Biochemist: Which surface does the binder cover on this target, the [ribosomal protein bS18]-alanine N-acetyltransferase of Haemophilus influenzae? The starting design is a 67-residue minibinder.

Target: MSIISQIEACDFERLYEIEQQAHLVPWSFGTLKNNQGERYLNLKLIENNQIIGFAICQTVLDEATLFNIAILPTYQGCGFGKLLLGKLIFQLKEKGVQTLWLEVRESNSARFLYEKIGFNEVDIRKNYYPKPSGGRENAVVMACYL

Starting binder: EREEIERQFDLQLFIAFLRFRIRLRQLFERFIRSGDGEDFGESLREIFERHEERLEIIIRHYAELLQ

This is the structural model for those sequences.
């Protein structure tokens, strides 16, 4: 039974656990905690009575930016990321947001999923993401008009 | 931690200026197509005012995080 609801302050330790497992270069705990407050629409996904995924989204007037989305590896490939992103888009539409932006590593195959959902590539930002092997790689900026 | 906050700031600036340029381009295209009207000046003012409002929000938010 899947439930999607807003992230609460008590959730951040669990979000950090998910973050460390889901991302190539994970955010720090401090970075996660900095991304909350009035200008955020942050969602958690609960399955089997535990948080298995989350999305961190900031709104600035009629624009929103998805800064982070994560699903525990053992739950990936099952449609949970699409479910979580779909709920986020629904809630942003209800708030009158016109565009949802994201930035993703050029090497990340999630770009193709985002395209299928309705995101379009807008620009490339050179050397924005650090690589685990050292050096940096490009970021692709994408937008979904709501 | 600081690097991610600065990355977010830079992305938000990028989005703000991109939206600004798009809105200016759209106004330019309308002007070419149908000529100048009384609402041209108001449209231009609205584009600048919204851009300023967006920048203030971004700068205040990220300056507080980096202090």
């Amino acid at each position: 039974m899947s439930i999607i609801s807003q992230i609460e302050a008590c959730d951040f330790e669990r979000l950090y656990e998910i973050e460390q497992q889901a991302h190539l270069v994970p955010w720090s705990f401090g970075t996660l905690k900095n991304n909350q407050g009035e200008r955020y629409l942050n969602l958690k996904l609960i399955e089997n009575n535990q948080i298995i995924g989350f999305a961190i989204c900031q709104t600035v007037l009629d624009e929103a930016t998805l800064f982070n989305i994560a699903i525990l590896p053992t739950y990936q490939g099952c449609g949970f990321g699409k479910l979580l992103l779909g709920k986020l888009i629904f809630q942003l539409k209800e708030k009158g947001v016109q565009t949802l932006w994201l930035e993703v590593r050029e090497s990340n195959s999630a770009r193709f999923l985002y395209e299928k959902i309705g995101f379009n590539e807008v620009d490339i930002r050179k050397n924005y993401y650090p690589k685990p092997s050292g050096g940096r790689e490009n970021a692709v900026v994408m937008a979904c008009y709501l | 931690e600081r690097e991610e906050i600065e990355r977010q700031f830079d992305l938000q600036l990028f989005i703000a200026f991109l939206r600004f340029r798009i809105r200016l381009r759209q106004l330019f295209e309308r002007f070419i197509r149908s000529g100048d009207g009384e609402d041209f000046g108001e449209s231009l003012r609205e584009i600048f005012e919204r851009h300023e409002e967006r920048l203030e929000i971004i700068i205040r938010h990220y300056a507080e995080l980096l202090q």

Structural biologist: The binder's first helix runs from the target's W27 and T31 across a strand surface bearing F67, W101 and E103, reaching D123 and R125. Its second helix covers the target's R39, Y40 and the stretch from Q58 to D62. All structures and binding effects here are model predictions, not experimental findings.

Biochemist: Each variant mutates the incumbent, the best binder so far. What does E1S do?

Structural biologist: Predicted affinity rises, and this becomes the incumbent. The glutamate at the binder's tip lies against the target's G30 and T31 and hydrogen-bonds to N34. Serine instead uses its backbone to bond with S28 and T31, and binder E4 shifts its hydrogen bonding from W27 to those same residues. A small residue may let the tip settle closer.

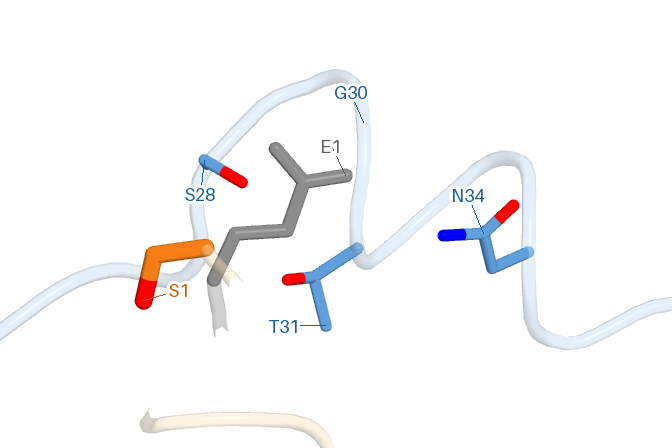
E1S near target S28, G30, T31 and N34, with the old side chain gray, the new one orange and the target's residues blue. Here and below, any dashes link polar atoms that lie close in one sampled model; the text counts only contacts that most of the models share.

Biochemist: And I15R, in the first helix?

Structural biologist: Predicted affinity falls sharply. Isoleucine rests on the target's W101. Arginine keeps that contact, hydrogen-bonds to T65 and forms a salt bridge with E103, while binder F14 loses target V141. The new bonds probably cannot repay the cost of fitting a long, charged side chain here.

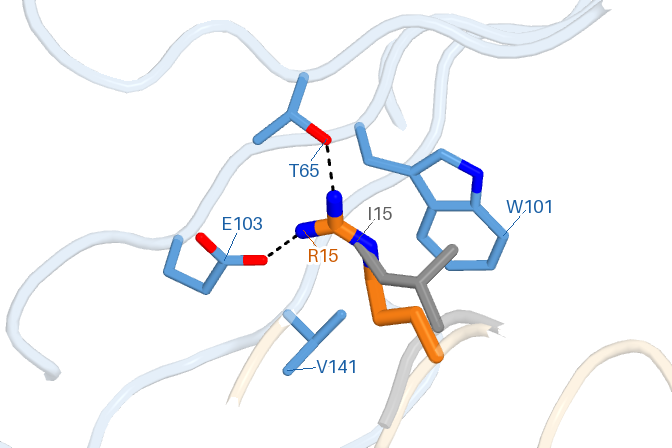
I15R with target T65, W101, E103 and V141.

Biochemist: What about I5K?

Structural biologist: It lowers predicted affinity. Isoleucine only grazes the target's T31, N34 and N35, and lysine finds no lasting partner. The binder's S1 and E4 also lose their bonds to target S28, so position 5 may help seat the start of the helix.

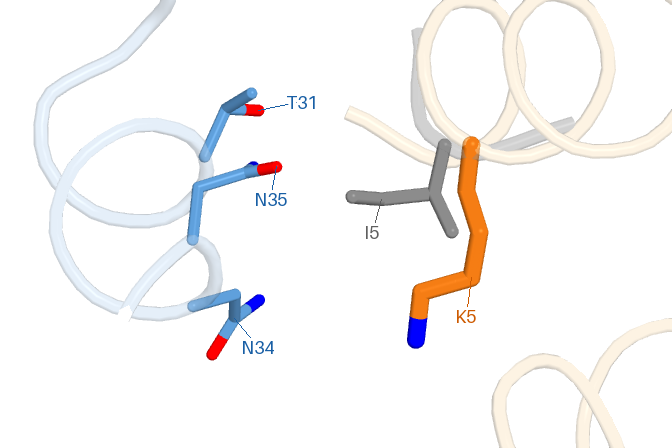
I5K beside target T31, N34 and N35.

Biochemist: How does F14H fare?

Structural biologist: Predicted affinity is essentially unchanged, so the incumbent stays. Phenylalanine lies against the target's D123, R125 and V141. Histidine gives up V141 but stays on R125 and hydrogen-bonds to D123, apparently an even trade.

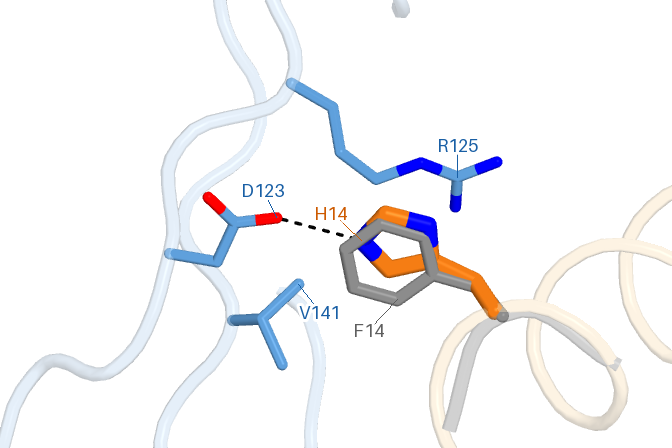
F14H with target D123, R125 and V141.

Biochemist: What happens with D36S+R54M?

Structural biologist: Predicted affinity rises, and both mutations are carried forward. Position 36, in the binder's loop, has no persistent target contact either way. In the second helix, methionine replaces a salt bridge to the target's D62 with packing against L61 and E63. Elsewhere, binder R21 gains a salt bridge to target D123. A flexible nonpolar side chain plausibly suits L61, but neither mutation is tested alone.

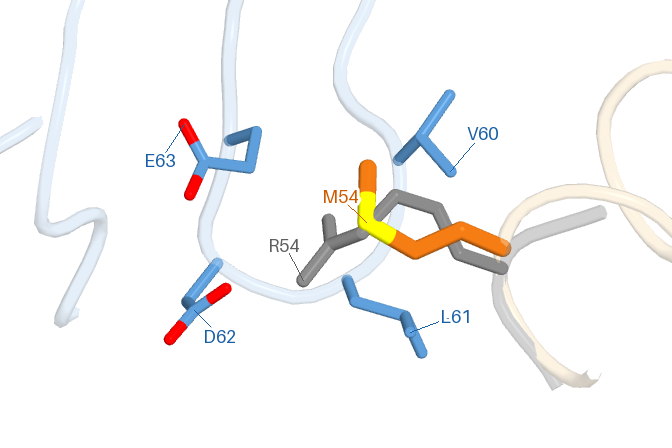
R54M with target V60, L61, D62 and E63.

Biochemist: And S1K+R50M+L65I?

Structural biologist: There is a large fall in predicted affinity, and the variant cannot be placed reliably on the target. In the incumbent, S1 bonds to the target's S28 and T31, R50 lies along L61 and pairs with D62, and L65 touches N34. With no trustworthy new contacts, the loss cannot be assigned to any one mutation.

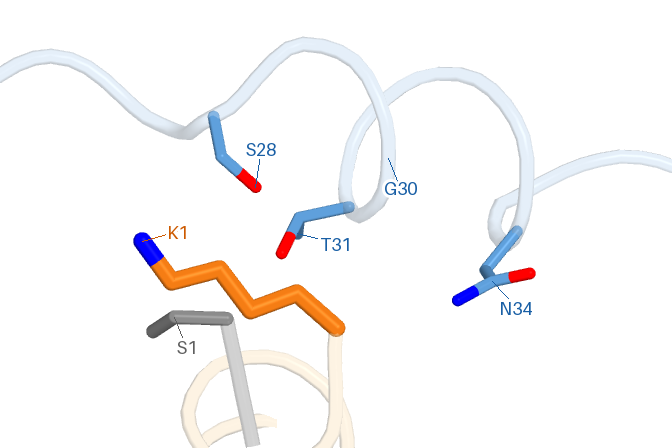
S1K laid onto the earlier design's pose, near target S28, G30, T31 and N34.

Biochemist: What does E4Q do?

Structural biologist: It leaves predicted affinity about level and is not kept. Like glutamate, glutamine sits against the target's W27 and T31 and hydrogen-bonds to T31 and the S28 backbone. Its amide also reaches the P26 backbone, though the S28 side-chain bond goes. Hydrogen bonding seems to matter more here than charge.

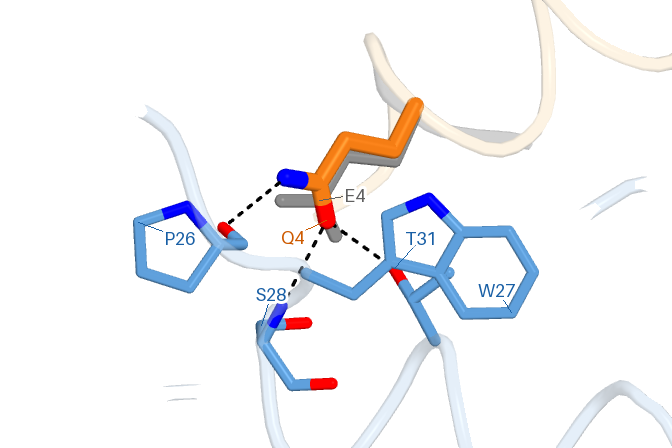
E4Q among target P26, W27, S28 and T31.

Biochemist: How about L11M+R21L?

Structural biologist: Predicted affinity falls steeply. Methionine retains leucine's contacts with the target's F67 and E103 and extends to T65 and L102. Leucine at 21 abandons the salt bridge to target D123, and binder L18 loses target V122. Either crowding at 11 or the lost charge could contribute.

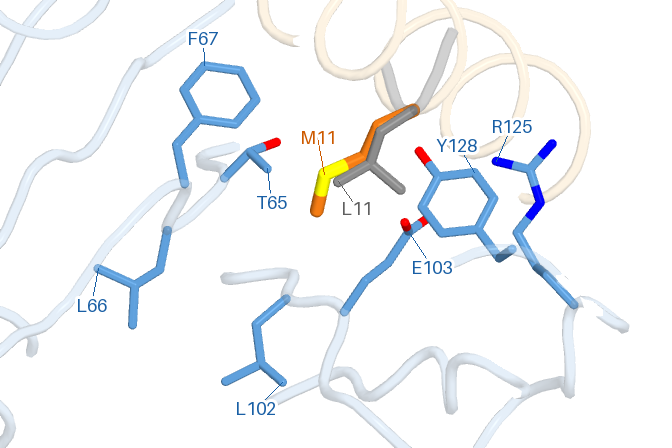
L11M with nearby target residues, including T65, F67, L102 and E103.

Biochemist: And R23A?

Structural biologist: Predicted affinity holds steady, and the incumbent stands. Arginine in the first helix forms a salt bridge with the target's E63, whereas alanine engages nothing. That bridge looks dispensable, perhaps because binder R19 also pairs with E63.

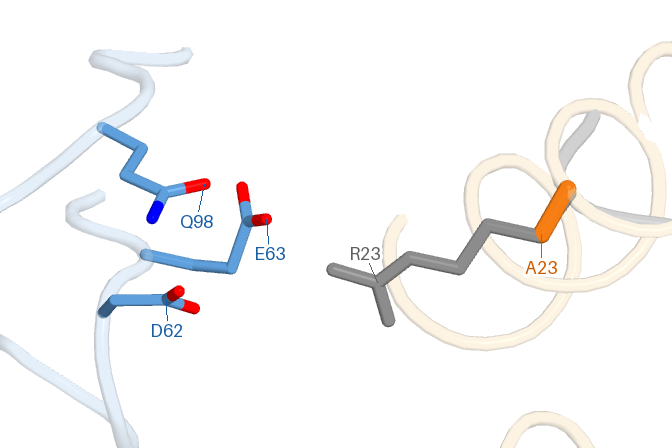
R23A near target D62, E63 and Q98.

Biochemist: What comes of F14R+L18W?

Structural biologist: A fall in predicted affinity. Arginine pairs with the target's D123 but loses V141 and brings its positive charge close to R125. Tryptophan keeps leucine's contacts with W101 and V122 but loses D123. Repulsion or bulk may be responsible, and this variant cannot separate them.

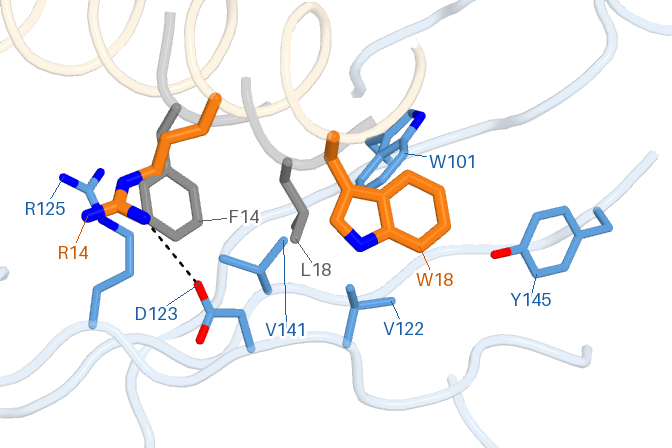
F14R+L18W with target W101, V122, D123, R125, V141 and Y145.

Biochemist: And the opposite charge, F14E?

Structural biologist: Predicted affinity falls. Glutamate forms a salt bridge with the target's R125 but sits near the negative D123 and loses phenylalanine's contact with V141. With opposite charges side by side on the target, either charge on the binder probably meets repulsion along with attraction.

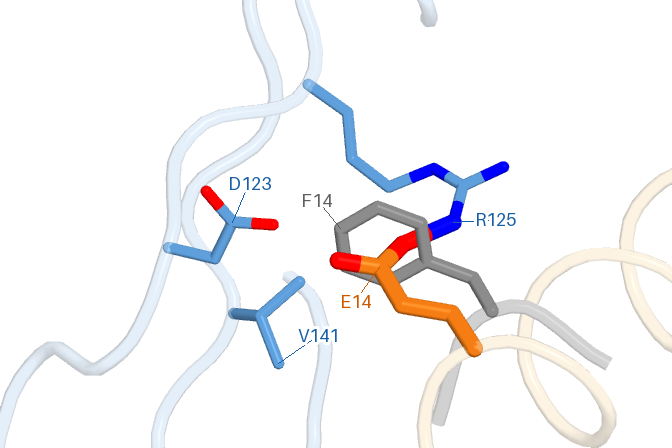
F14E beside target D123, R125 and V141.

Biochemist: What about I5E+R19Y?

Structural biologist: The pair lowers predicted affinity. Glutamate exchanges isoleucine's packing against target T31 for hydrogen bonds to T31 and N34, while binder E4 loses its bonds to S28 and T31. Tyrosine still touches the target's E63 but cannot replace arginine's salt bridge. Either disruption could account for the fall.

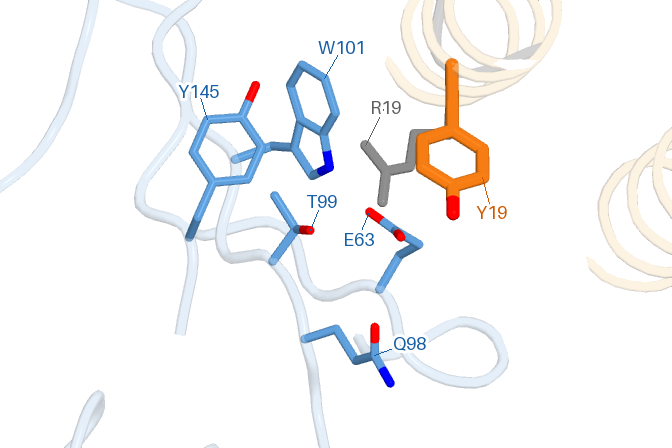
R19Y with target E63, Q98, T99, W101 and Y145.

Biochemist: How does I15Y do?

Structural biologist: Predicted affinity falls. Tyrosine keeps isoleucine's contacts with the target's T65 and W101, adds V141 and hydrogen-bonds to the L102 backbone. However, binder Q8, L18 and R21 lose contacts with target W27, V122 and D123, respectively. As with arginine, a larger side chain seems to gain locally while unsettling the rest of the helix.

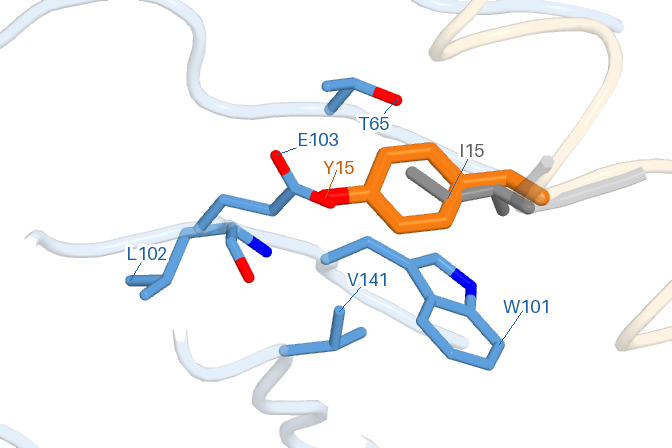
I15Y with target T65, W101, L102, E103 and V141.

Biochemist: What does E4Q+F14H+R23K give?

Structural biologist: Predicted affinity rises, making this the incumbent. Glutamine keeps glutamate's hydrogen bonds to the target's S28 and T31 and adds the P26 backbone. Histidine bonds to D123, and binder L18 picks up the V141 contact that phenylalanine held. Lysine drops the E63 salt bridge and only brushes Q98. E4Q and F14H each change little alone, and R23K is untested alone, so the credit belongs to the combination.

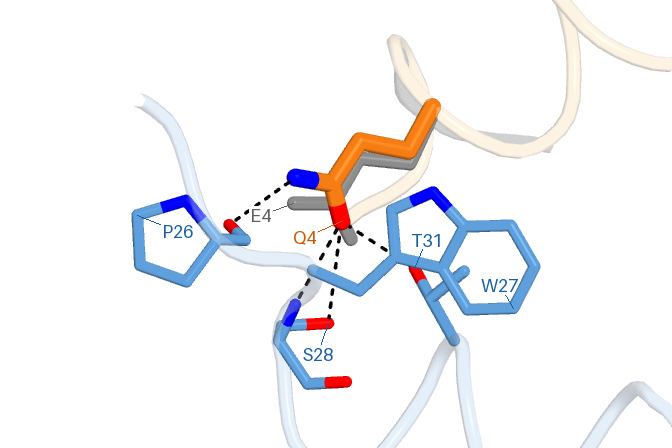
E4Q with target P26, W27, S28 and T31.

Biochemist: And I5Q+M54F+I57Y?

Structural biologist: Predicted affinity falls. Glutamine leaves isoleucine's place against target T31 and scarcely reaches N34. In the second helix, the aromatic rings touch the same target residues as their predecessors: V60, L61 and E63 from position 54, and R39, V60 and L61 from 57. The added bulk finds no new partners, though the loss could equally come from position 5.

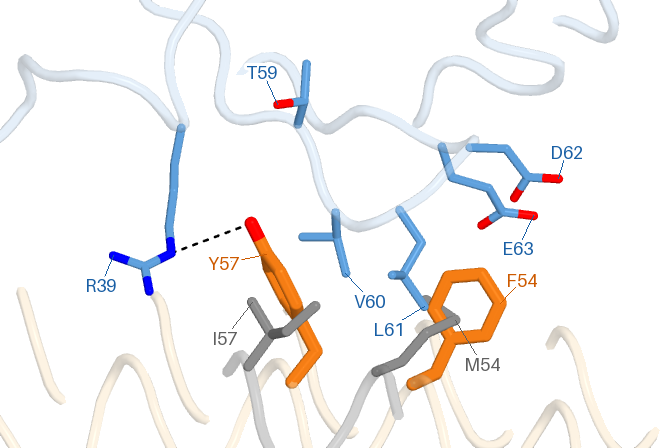
M54F+I57Y with target R39 and the stretch from T59 to E63.

Biochemist: What about R7A+H14Y+E46R?

Structural biologist: Predicted affinity hardly moves, so none is kept. Alanine removes a positive charge near the target's R136 and just skims Y128. Tyrosine preserves histidine's D123 hydrogen bond and R125 contact and reaches V141, which binder L18 loses. Position 46, in the second helix, stays clear of the target. An uncharged ring again seems acceptable at 14.

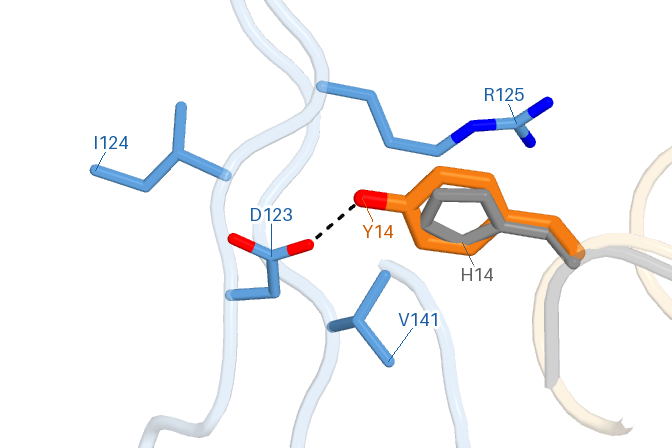
H14Y with target D123, I124, R125 and V141.

Biochemist: And Q4E+H61F?

Structural biologist: Predicted affinity is about the same, and the incumbent remains. Glutamate loses the bond to the target's P26 backbone but holds S28 and T31. In the second helix, phenylalanine still lies against target Y40, without histidine's hydrogen bonds to Y40 and Q58. The ring contact may be what counts there.

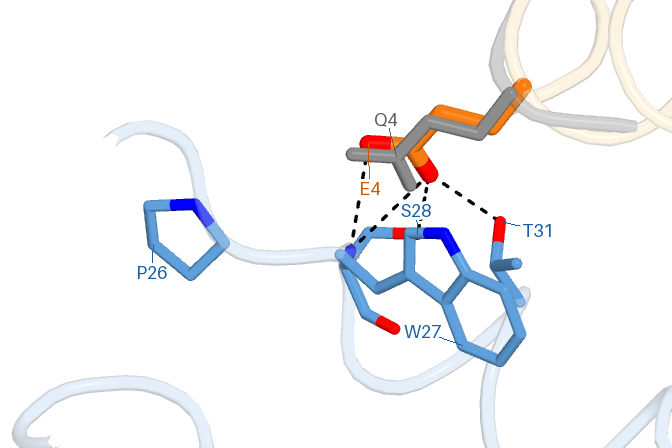
Q4E with target P26, W27, S28 and T31.

Biochemist: How does S1E+Q12E fare?

Structural biologist: Predicted affinity falls. Glutamate at the tip hydrogen-bonds to the target's S28 and the G30 and T31 backbone, but binder Q4 loses its bonds to T31 and the P26 and S28 backbone. At 12, glutamate stays against target F67 and trades glutamine's hydrogen bonds to Q58 and T65 for a salt bridge with R39. The tip change reverses a mutation that helps on its own, so Q12E need not be the cause.

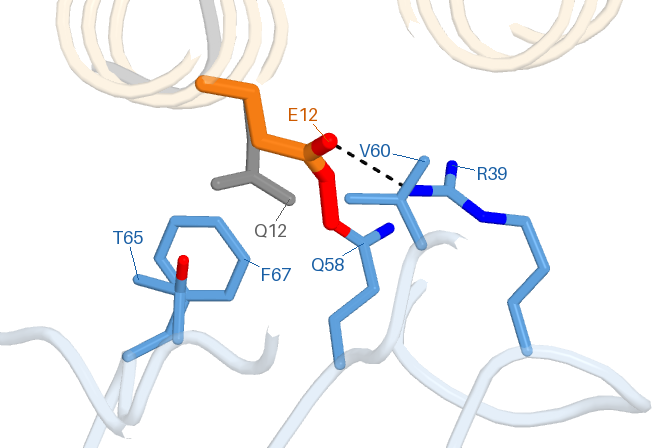
Q12E with target R39, Q58, V60, T65 and F67.

Biochemist: Which design is best overall?

Structural biologist: The one carrying E1S+E4Q+F14H+R23K+D36S+R54M. Its predicted affinity is far above that of the start, and its interface is modelled with confidence.

Final binder: SREQIERQFDLQLHIAFLRFRIKLRQLFERFIRSGSGEDFGESLREIFERHEEMLEIIIRHYAELLQ

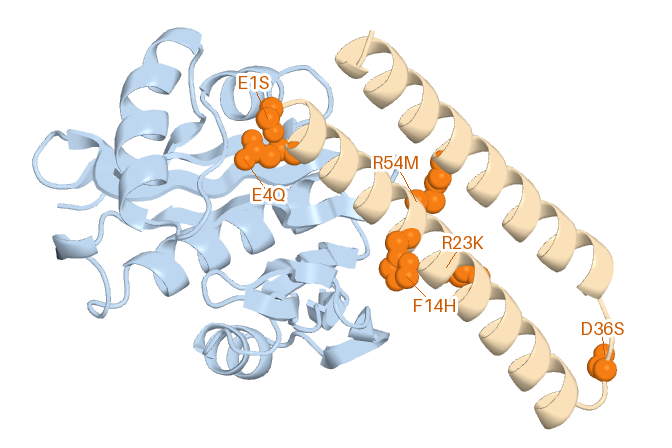
The whole final complex, with the target pale blue, the binder pale orange and the side chains that differ from the start as orange spheres.

Biochemist: So what does this target want from a binder?

Structural biologist: At the binder's tip, the predictions favor a small serine at 1, glutamine or glutamate at 4 to hydrogen-bond with the target's S28 and T31, and isoleucine at 5. Along the first helix, they favor compact aliphatic side chains at 11, 15 and 18, covering the target's F67 and W101, with the evidence clearest at 15. Position 14 suits an uncharged ring beside target D123 and R125. The best design also keeps Q8 and Q12 bonding to the target's N35, Q58 and T65, and R19 paired with E63.

On the second helix, the favored arrangement has M54 and I57 against the target's V60 and L61, R50 paired with D62, and a ring at 61 against Y40, although these positions change only alongside others. The predictions argue against charge at 14, long or bulky residues at 15 and lysine at 5. They also discourage adding a salt bridge or hydrogen bond at the expense of neighboring contacts.